A nanobody against the phosphohistidine phosphatase SixA

The surface covered by this nanobody lay on SixA, a phosphohistidine phosphatase from an unclassified Planctomycetota bacterium. It took in the end of a helix and the loop after it, a strand near the C-terminus, and short helical stretches nearby. All structures and outcomes here were computed by a model, and none was tested experimentally.

Target sequence: MKVYLVRHGDAVSSGVDPQRPLSEQGRADIRKIASFIKPLEISVEHIWHSGKARAAQTAEIIAGAVDVERNCSARDGLGPNDDATSIADELDAYDTDLMIVGHLPFLWNLTSLLVASKETADVVAFDAGAIACLNHRDHGPWQINWMITPELLS

Starting nanobody: QVQLQESGGGLVQAGGSLRLSCAASGRDSDDVIMGWFRQAPGKEREFVATVNISSGSKVYADFVKGRFTLSRDNAKNMVYLQMNSLKPEDTAVYYCGALFPVKHGPFPILKAYWGQGTQVTVSS

In silico complex, binder last:
């Protein structure tokens, strides 16, 4: 079973727009990532996002490049500063592929719990628009299969 | 270091055909997705067709609509794009691209590698 952890694209500052939607650069970066992941033939049951504009907009663009079996929806507990333990425990018991569009430091903490069974802030560098693919084998720990960023596609 | 070399571009009349070839060298794994992207003047580079080298699975962009066929020769590390029923809007530089998992520190990253491109021009 695989989980895809996505950091939202670059967003405008709260001074420009309090809702902090994706910037023009952020949208371009996410479209680039979407174009390159389409050949990977990713299929997930759900895309979950935090409900913040930047995460929802990122999820919407990526949903056009992956096969989403059920839906793309907001989910409580995925905010930037939310505790990742509950989501990590749920993922350990999940048996279908999922995508989560979120924020730092939440994604750092979630990745660390899955891979190292403890929270740290420095396990994986998530640039804006980065996607990490994590694999949970039946009897093993979580492993990072690969990571991709918009910069790596230039 | 992965290197890609395209060939087969040129000038062709609408309705005509071309076959693009891409030679890859320097890869040490079949865990790769290879294929073709194109870029028309003033536009962003867009996906055309790819193949997963290990599985043989192929993906085509919607605008292809059966006009292009991707094939491969793994023994020669070659990927081909047969382009039929060409239209003026197919005019672009066609790039061979490869997406590899590359070890960079504790885990692999996916990195895209590009050839220099081959010009395809379709006259009306």
């Amino acid at each position: 079973m695989k989980v895809y952890l996505v950091r939202h694209g670059d967003a405008v500052s709260s001074g420009v727009d309090p809702q902090r939607p994706l910037s023009e650069q952020g949208r371009a970066d996410i479209r680039k990532i979407a174009s390159f992941i389409k050949p990977l033939e990713i299929s997930v049951e759900h895309i979950w996002h935090s409900g913040k504009a930047r995460a929802a907009q990122t999820a919407e663009i990526i949903a056009g490049a992956v096969d989403v079996e059920r839906n793309c929806s907001a989910r409580d507990g995925l905010g930037p500063n939310d505790d990742a333990t509950s989501i990590a425990d749920e993922l350990d018991a999940y048996d279908t592929d999922l995508m989560i569009v979120g924020h730092l430091p939440f994604l750092w903490n979630l990745t660390s719990l899955l891979v190292a069974s403890k929270e740290t802030a420095d396990v994986v560098a998530f640039d804006a628009g980065a996607i990490a693919c994590l694999n949970h084998r039946d009897h093993g720990p979580w492993q990072i299969n690969w990571m991709i960023t918009p910069e790596l596609l230039s | 270091q992965v290197q890609l070399q395209e060939s087969g571009g040129g000038l062709v009349q609408a309705g005509g055909s071309l076959r693009l070839s891409c030679a890859a060298s320097g890869r040490d794994s079949d865990d790769v997705i290879m294929g073709w992207f194109r870029q028309a003047p003033g536009k962003e580079r867009e996906f055309v067709a790819t193949v997963n080298i290990s599985s043989g699975s192929k993906v085509y962009a919607d605008f292809v609509k059966g006009r292009f066929t991707l094939s491969r020769d793994n023994a020669k590390n070659m990927v081909y794009l047969q382009m039929n029923s060409l239209k003026p809007e197919d005019t672009a530089v066609y790039y061979c691209g490869a997406l590899f998992p590359v070890k960079h520190g504790p885990f692999p990253i996916l990195k895209a590698y590009w050839g220099q491109g081959t010009q395809v021009t379709v006259s009306s």

Numbering is sequential along each chain and follows no antibody scheme. Initially, the binder's CDR2 sat by the target's Pro39 and Glu41, framework residues Phe37 and Trp114 met the target's Phe36, and CDR3 ran along the target from Ile144 to Leu153. Each round altered the baseline, the best nanobody so far.

Round 1 changed serine 57 to glycine, valine 59 to leucine, leucine 110 to glutamate and alanine 112 to proline, and predicted binding was weaker. The model could not place the variant reliably. Glycine lacks the hydroxyl of Ser57, which had hydrogen-bonded to the target's Glu41, and proline cannot donate a backbone hydrogen bond where Ala112 had paired with the target's Leu152. Either might have mattered.

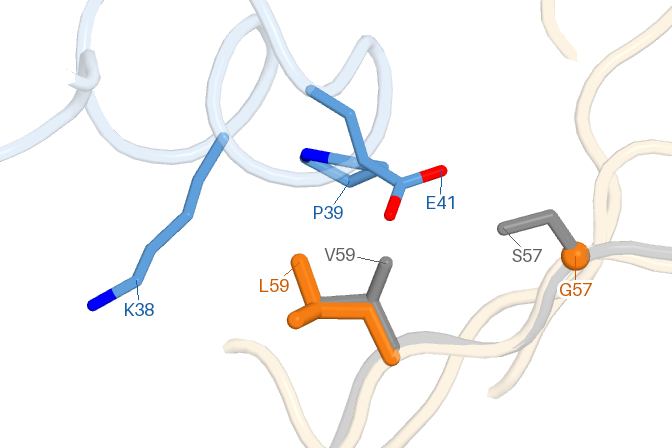
Leu59 and Gly57, overlaid on the earlier pose, near target Lys38, Pro39 and Glu41, with old side chains gray, new ones orange and target residues blue. The close-ups each come from a single predicted structure, whose polar contacts are dashed; the text counts only contacts that most of the models share.

With leucine 110 to isoleucine and alanine 112 to leucine in round 2, predicted affinity decreased. No dependable pose emerged. In CDR3, Leu110 had rested against the target's Trp146 and Ile148, and Ala112 against its Leu153. Both stayed hydrophobic, so shape or bulk was the likelier problem.

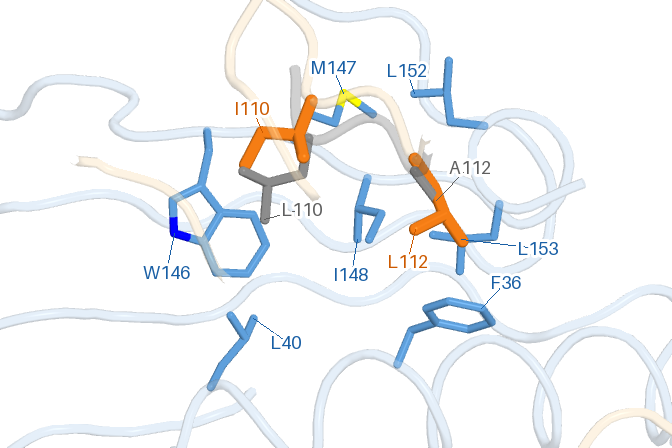
Ile110 and Leu112, overlaid on the earlier pose, with target Trp146, Ile148 and Leu153.

Round 3 tried phenylalanine 107 to arginine and lysine 111 to asparagine, and the modelled interface deteriorated. The pose became uncertain. Lys111 had only grazed the target's Leu152, but Phe107 had covered its Val124, Ile144 and Met147, a greasy patch probably ill suited to a charge.

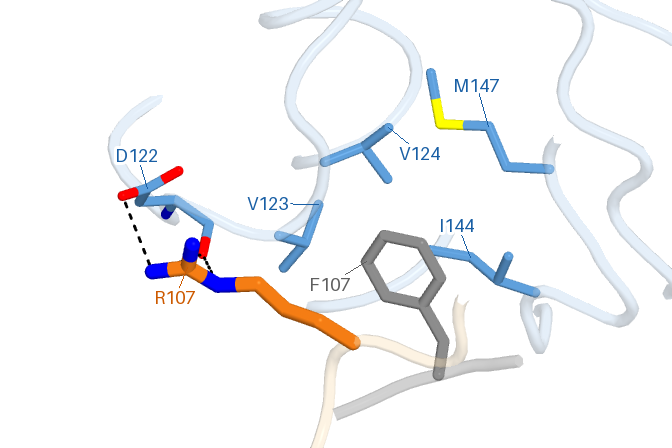
Arg107 with target Val124, Ile144 and Met147.

Serine 57 to aspartate and leucine 110 to glutamate, in round 4, were predicted to diminish binding. There was no trustworthy pose to inspect. On the old geometry, one acid would have faced the target's Glu41 and the other its nonpolar Trp146 and Ile148, both plausibly costly.

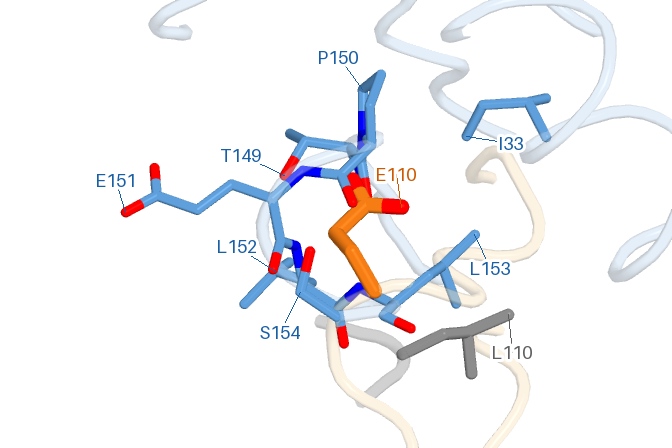
Glu110, overlaid on the earlier pose, with target Ile33 and Thr149 through Ser154.

Round 5 combined leucine 110 to methionine with alanine 112 to threonine, and the variant was predicted to bind worse. Its placement was unresolved. Methionine is more flexible than leucine, and threonine may have crowded the backbone pairing with the target's Leu152.

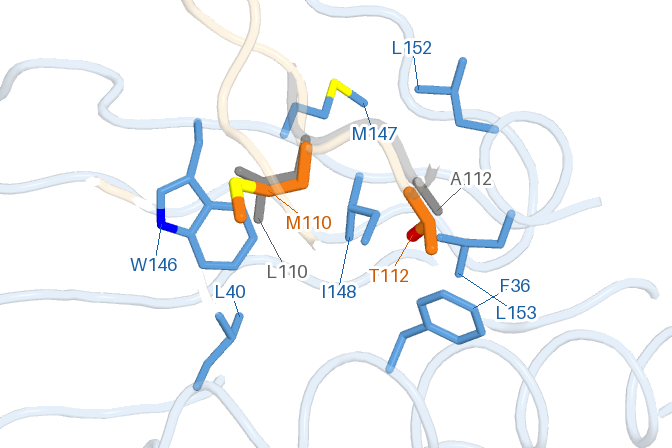
Met110 and Thr112 with target Phe36, Trp146, Ile148 and Leu152.

In round 6, isoleucine 109 to valine and leucine 110 to glycine weakened predicted binding. The model settled on no clear arrangement. Valine trimmed only a methyl group from a residue touching the target's Leu152, whereas glycine removed the whole side chain facing its Trp146 and Ile148, probably the greater loss.

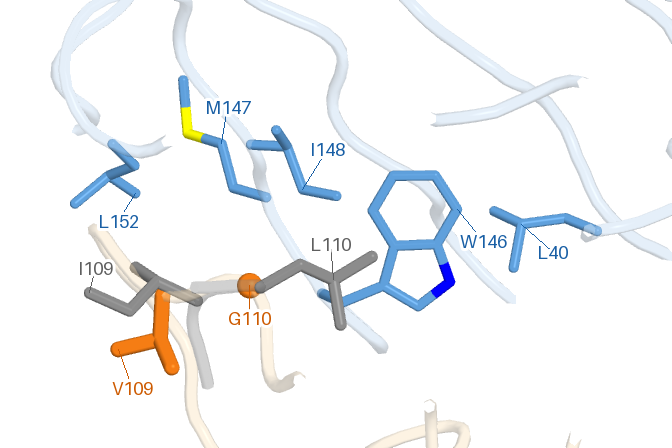
Gly110 and Val109 with target Trp146, Ile148 and Leu152.

Round 7 made phenylalanine 107 to methionine and leucine 110 to tyrosine, and predicted affinity fell. The complex was not convincingly modelled. Methionine's flexibility by the target's Ile144, or tyrosine's hydroxyl near its Trp146 and Ile148, could have been responsible.

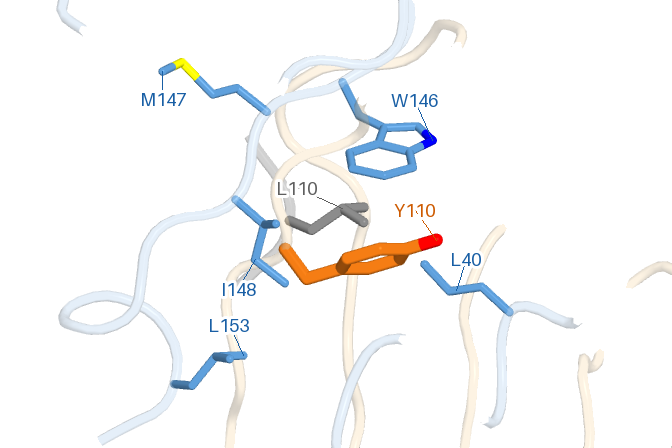
Tyr110, overlaid on the earlier pose, with target Trp146, Met147 and Ile148.

Round 8 brought serine 57 to arginine, valine 59 to glutamate, phenylalanine 107 to aspartate and isoleucine 109 to glutamate, and the modelled interface deteriorated. No reliable pose remained. Arginine could in principle have paired with the target's Glu41, but the acids replaced hydrophobic partners of its Pro39, Met147 and Leu152.

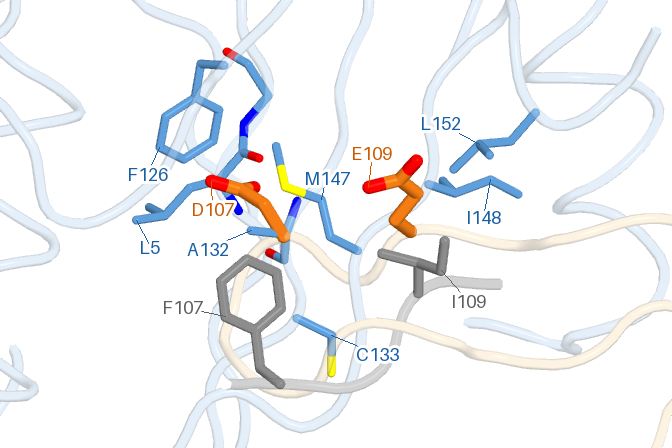
Asp107 and Glu109, overlaid on the earlier pose, with target Phe126, Met147, Ile148 and Leu152.

Round 9 changed serine 54 to asparagine and valine 59 to methionine, and predicted affinity increased greatly. In CDR2, residue 54 had no lasting contact before or after, while residue 59 exchanged the target's Pro39 and Glu41 for Lys38, whose aliphatic stem can suit methionine. In CDR3, Leu99 gained the target's Ile148, and Pro106 and Phe107 its Val123, suggesting better seating overall. This became the baseline.

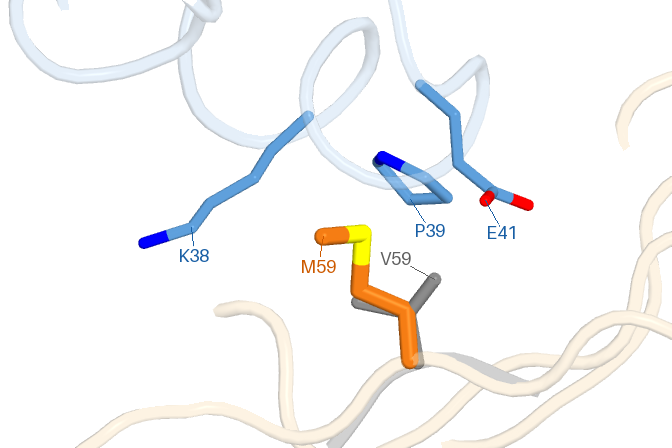
Met59 with target Lys38, Pro39 and Glu41.

After serine 57 to valine and methionine 59 to valine in round 10, predicted binding was much weaker. Residue 57 lost its hydrogen bond to the target's Glu41, and residue 59 retreated from Lys38 to Pro39. The binder's Phe107 also left the target's Val123. A new hydrogen bond from the binder's Trp114 to the target's Leu153 backbone apparently did not compensate.

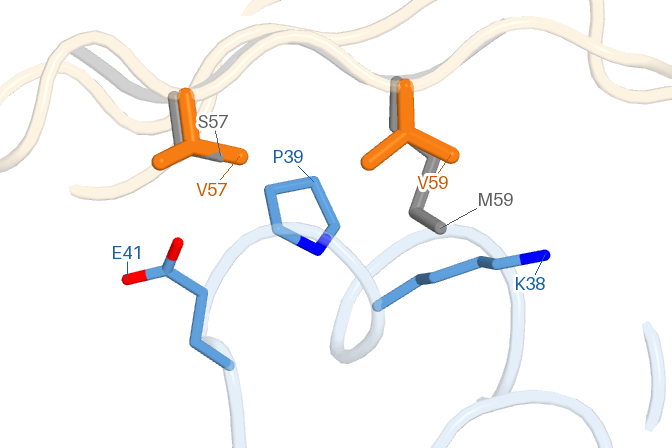
Val59 and Val57, with the old binder overlaid on the new pose, near target Lys38, Pro39 and Glu41.

Round 11 paired aspartate 31 to isoleucine with serine 57 to valine, and the modelled interface improved. Residue 31, in CDR1, made no persistent contact in either form. Val57 now leaned against the target's Glu41, and the binder's Ser55 took over the hydrogen bond. The binder's Asn52 bonded to the target's Pro39 backbone and Met59 gained that proline's ring, although Phe47 lost it and Ile109 lost the target's Met147. The effect of Val57 thus seemed to depend on context. Both substitutions were carried forward.

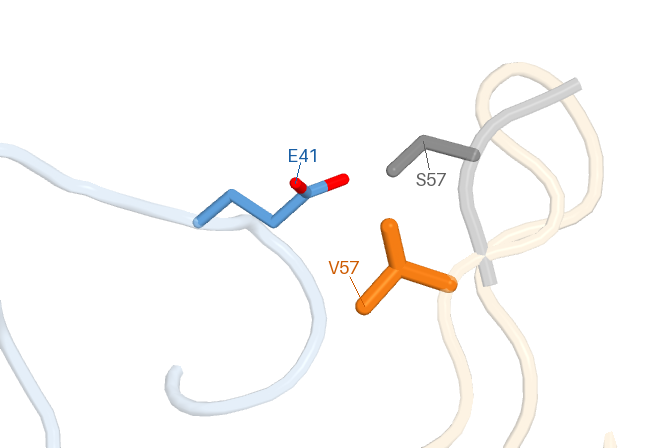
Val57 beside target Glu41.

Asparagine 52 to isoleucine and valine 57 to arginine, in round 12, were predicted to diminish binding sharply. The model found no credible pose. Isoleucine could not reproduce the asparagine's hydrogen bond to the target's Pro39 backbone, and any attraction between arginine and the target's Glu41 was evidently insufficient.

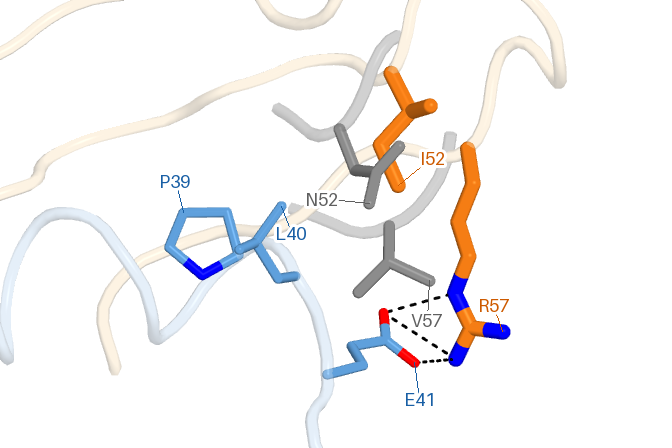
Ile52 and Arg57 with target Pro39, Leu40 and Glu41.

Round 13 made asparagine 52 to leucine and methionine 59 to valine, and predicted affinity dropped steeply. Leu52 touched the target's Leu40 but lacked the bond to Pro39, and residue 59 moved from Lys38 and Pro39 to Glu41. The binder's Ser55 and Val57 both lost Glu41, and its Pro106 lost the target's Val123. Asn52 may have been holding CDR2 in register.

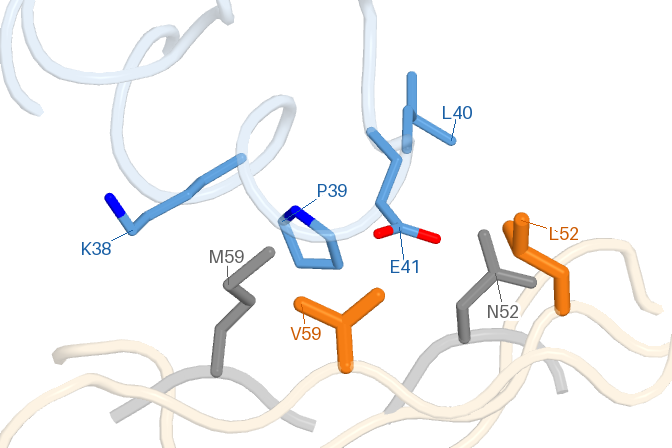
Leu52 and Val59 with target Lys38, Pro39, Leu40 and Glu41.

With isoleucine 33 to tyrosine and asparagine 52 to phenylalanine, the round 14 variant was predicted to bind far worse. Its position was poorly defined. CDR1's Ile33 had fitted against the target's Pro39 and Leu40, so the new rings may have crowded that corner while also removing the asparagine's hydrogen bond.

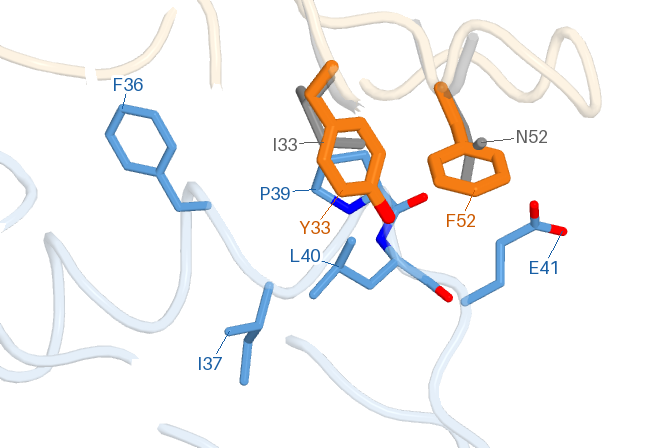
Tyr33 and Phe52, overlaid on the earlier pose, with target Pro39, Leu40 and Glu41.

Round 15 introduced methionine 59 to valine and phenylalanine 107 to leucine, and predicted binding was stronger. This time Val59 kept the target's Lys38 and Pro39, so methionine was not essential. Leu107 gave up the target's Val123 and Val124 but retained Ile144 and Met147, and the neighbouring Pro108 gained Ile144. The smaller side chain perhaps let CDR3 settle closer to the strand. This became the baseline.

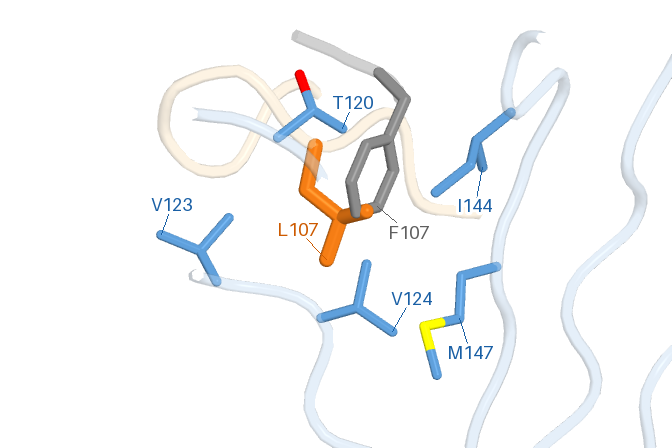
Leu107 with target Val123, Val124, Ile144 and Met147.

In round 16, valine 59 to glutamine, proline 108 to tyrosine, leucine 110 to isoleucine and lysine 111 to methionine made the modelled interface deteriorate severely. No pose could be trusted. Pro108 had lain along the target's Ile144 to Trp146 and paired with its Met147 backbone, so losing that rigid residue was one plausible cause among several.

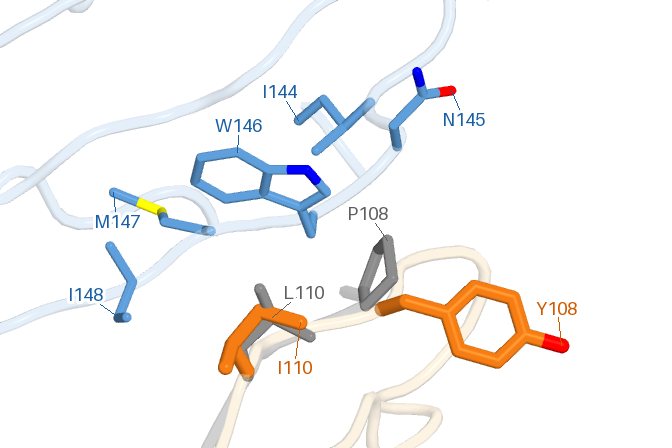
Tyr108 and Ile110, overlaid on the earlier pose, with target Ile144 through Ile148.

Round 17 combined serine 55 to threonine, histidine 104 to leucine, isoleucine 109 to valine and leucine 110 to phenylalanine, and predicted affinity increased. Thr55 lost the hydrogen bond to the target's Glu41, and Leu104 made a new but marginal contact with its Leu152. Val109 kept the target's Met147 and Leu152, while Phe110 kept Trp146, Ile148 and the backbone bond to Met147. A ring without a hydroxyl may suit that nonpolar surface, but the largely unchanged contacts did not explain the gain. All four substitutions were retained.

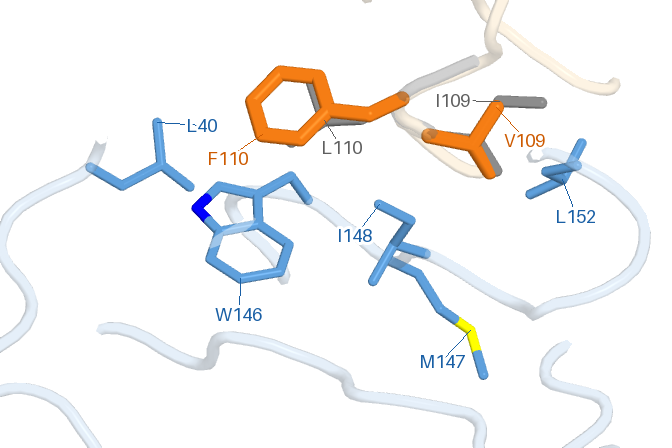
Phe110 and Val109 with target Trp146, Met147, Ile148 and Leu152.

That variant was the best overall, with a confidently modelled interface and predicted binding far stronger than at the start. It differed by Ile31, Asn54, Thr55, Val57, Leu104, Leu107, Val109 and Phe110, none of them tested alone.

Final nanobody: QVQLQESGGGLVQAGGSLRLSCAASGRDSDIVIMGWFRQAPGKEREFVATVNINTGVKVYADFVKGRFTLSRDNAKNMVYLQMNSLKPEDTAVYYCGALFPVKLGPLPVFKAYWGQGTQVTVSS

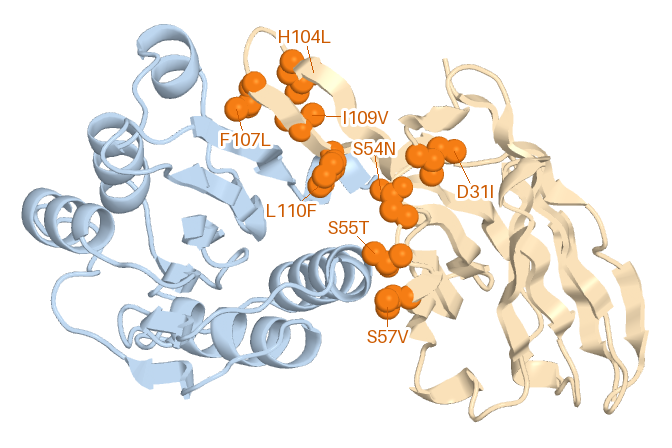
The whole final complex, with the target pale blue, the binder pale orange and side chains that differ from the start as orange spheres.

The predictions favored a hydrophobic CDR3 held by backbone hydrogen bonds, from Pro108 and residue 110 to the target's Met147 and from Ala112 to its Leu152. The preferred side chains were leucine at 107 against the target's Ile144 and Met147, valine or isoleucine at 109, phenylalanine or leucine at 110 against its Trp146 and Ile148, and a small alanine at 112. The binder's Phe37, Leu99 and Trp114 covered the target's Phe36. Around the target's Lys38 to Glu41, the model favored Ile33, a hydrogen-bonding Asn52, valine at 57, and valine or methionine at 59.

Variants with charges at 57, 59, 107, 109 or 110, or with Asn52, Pro108 or Ala112 replaced, were all predicted to bind worse, so those changes looked best avoided. Hydrophobicity alone was not enough, since variants with isoleucine, methionine or tyrosine at 110 also lost ground, though always alongside other substitutions.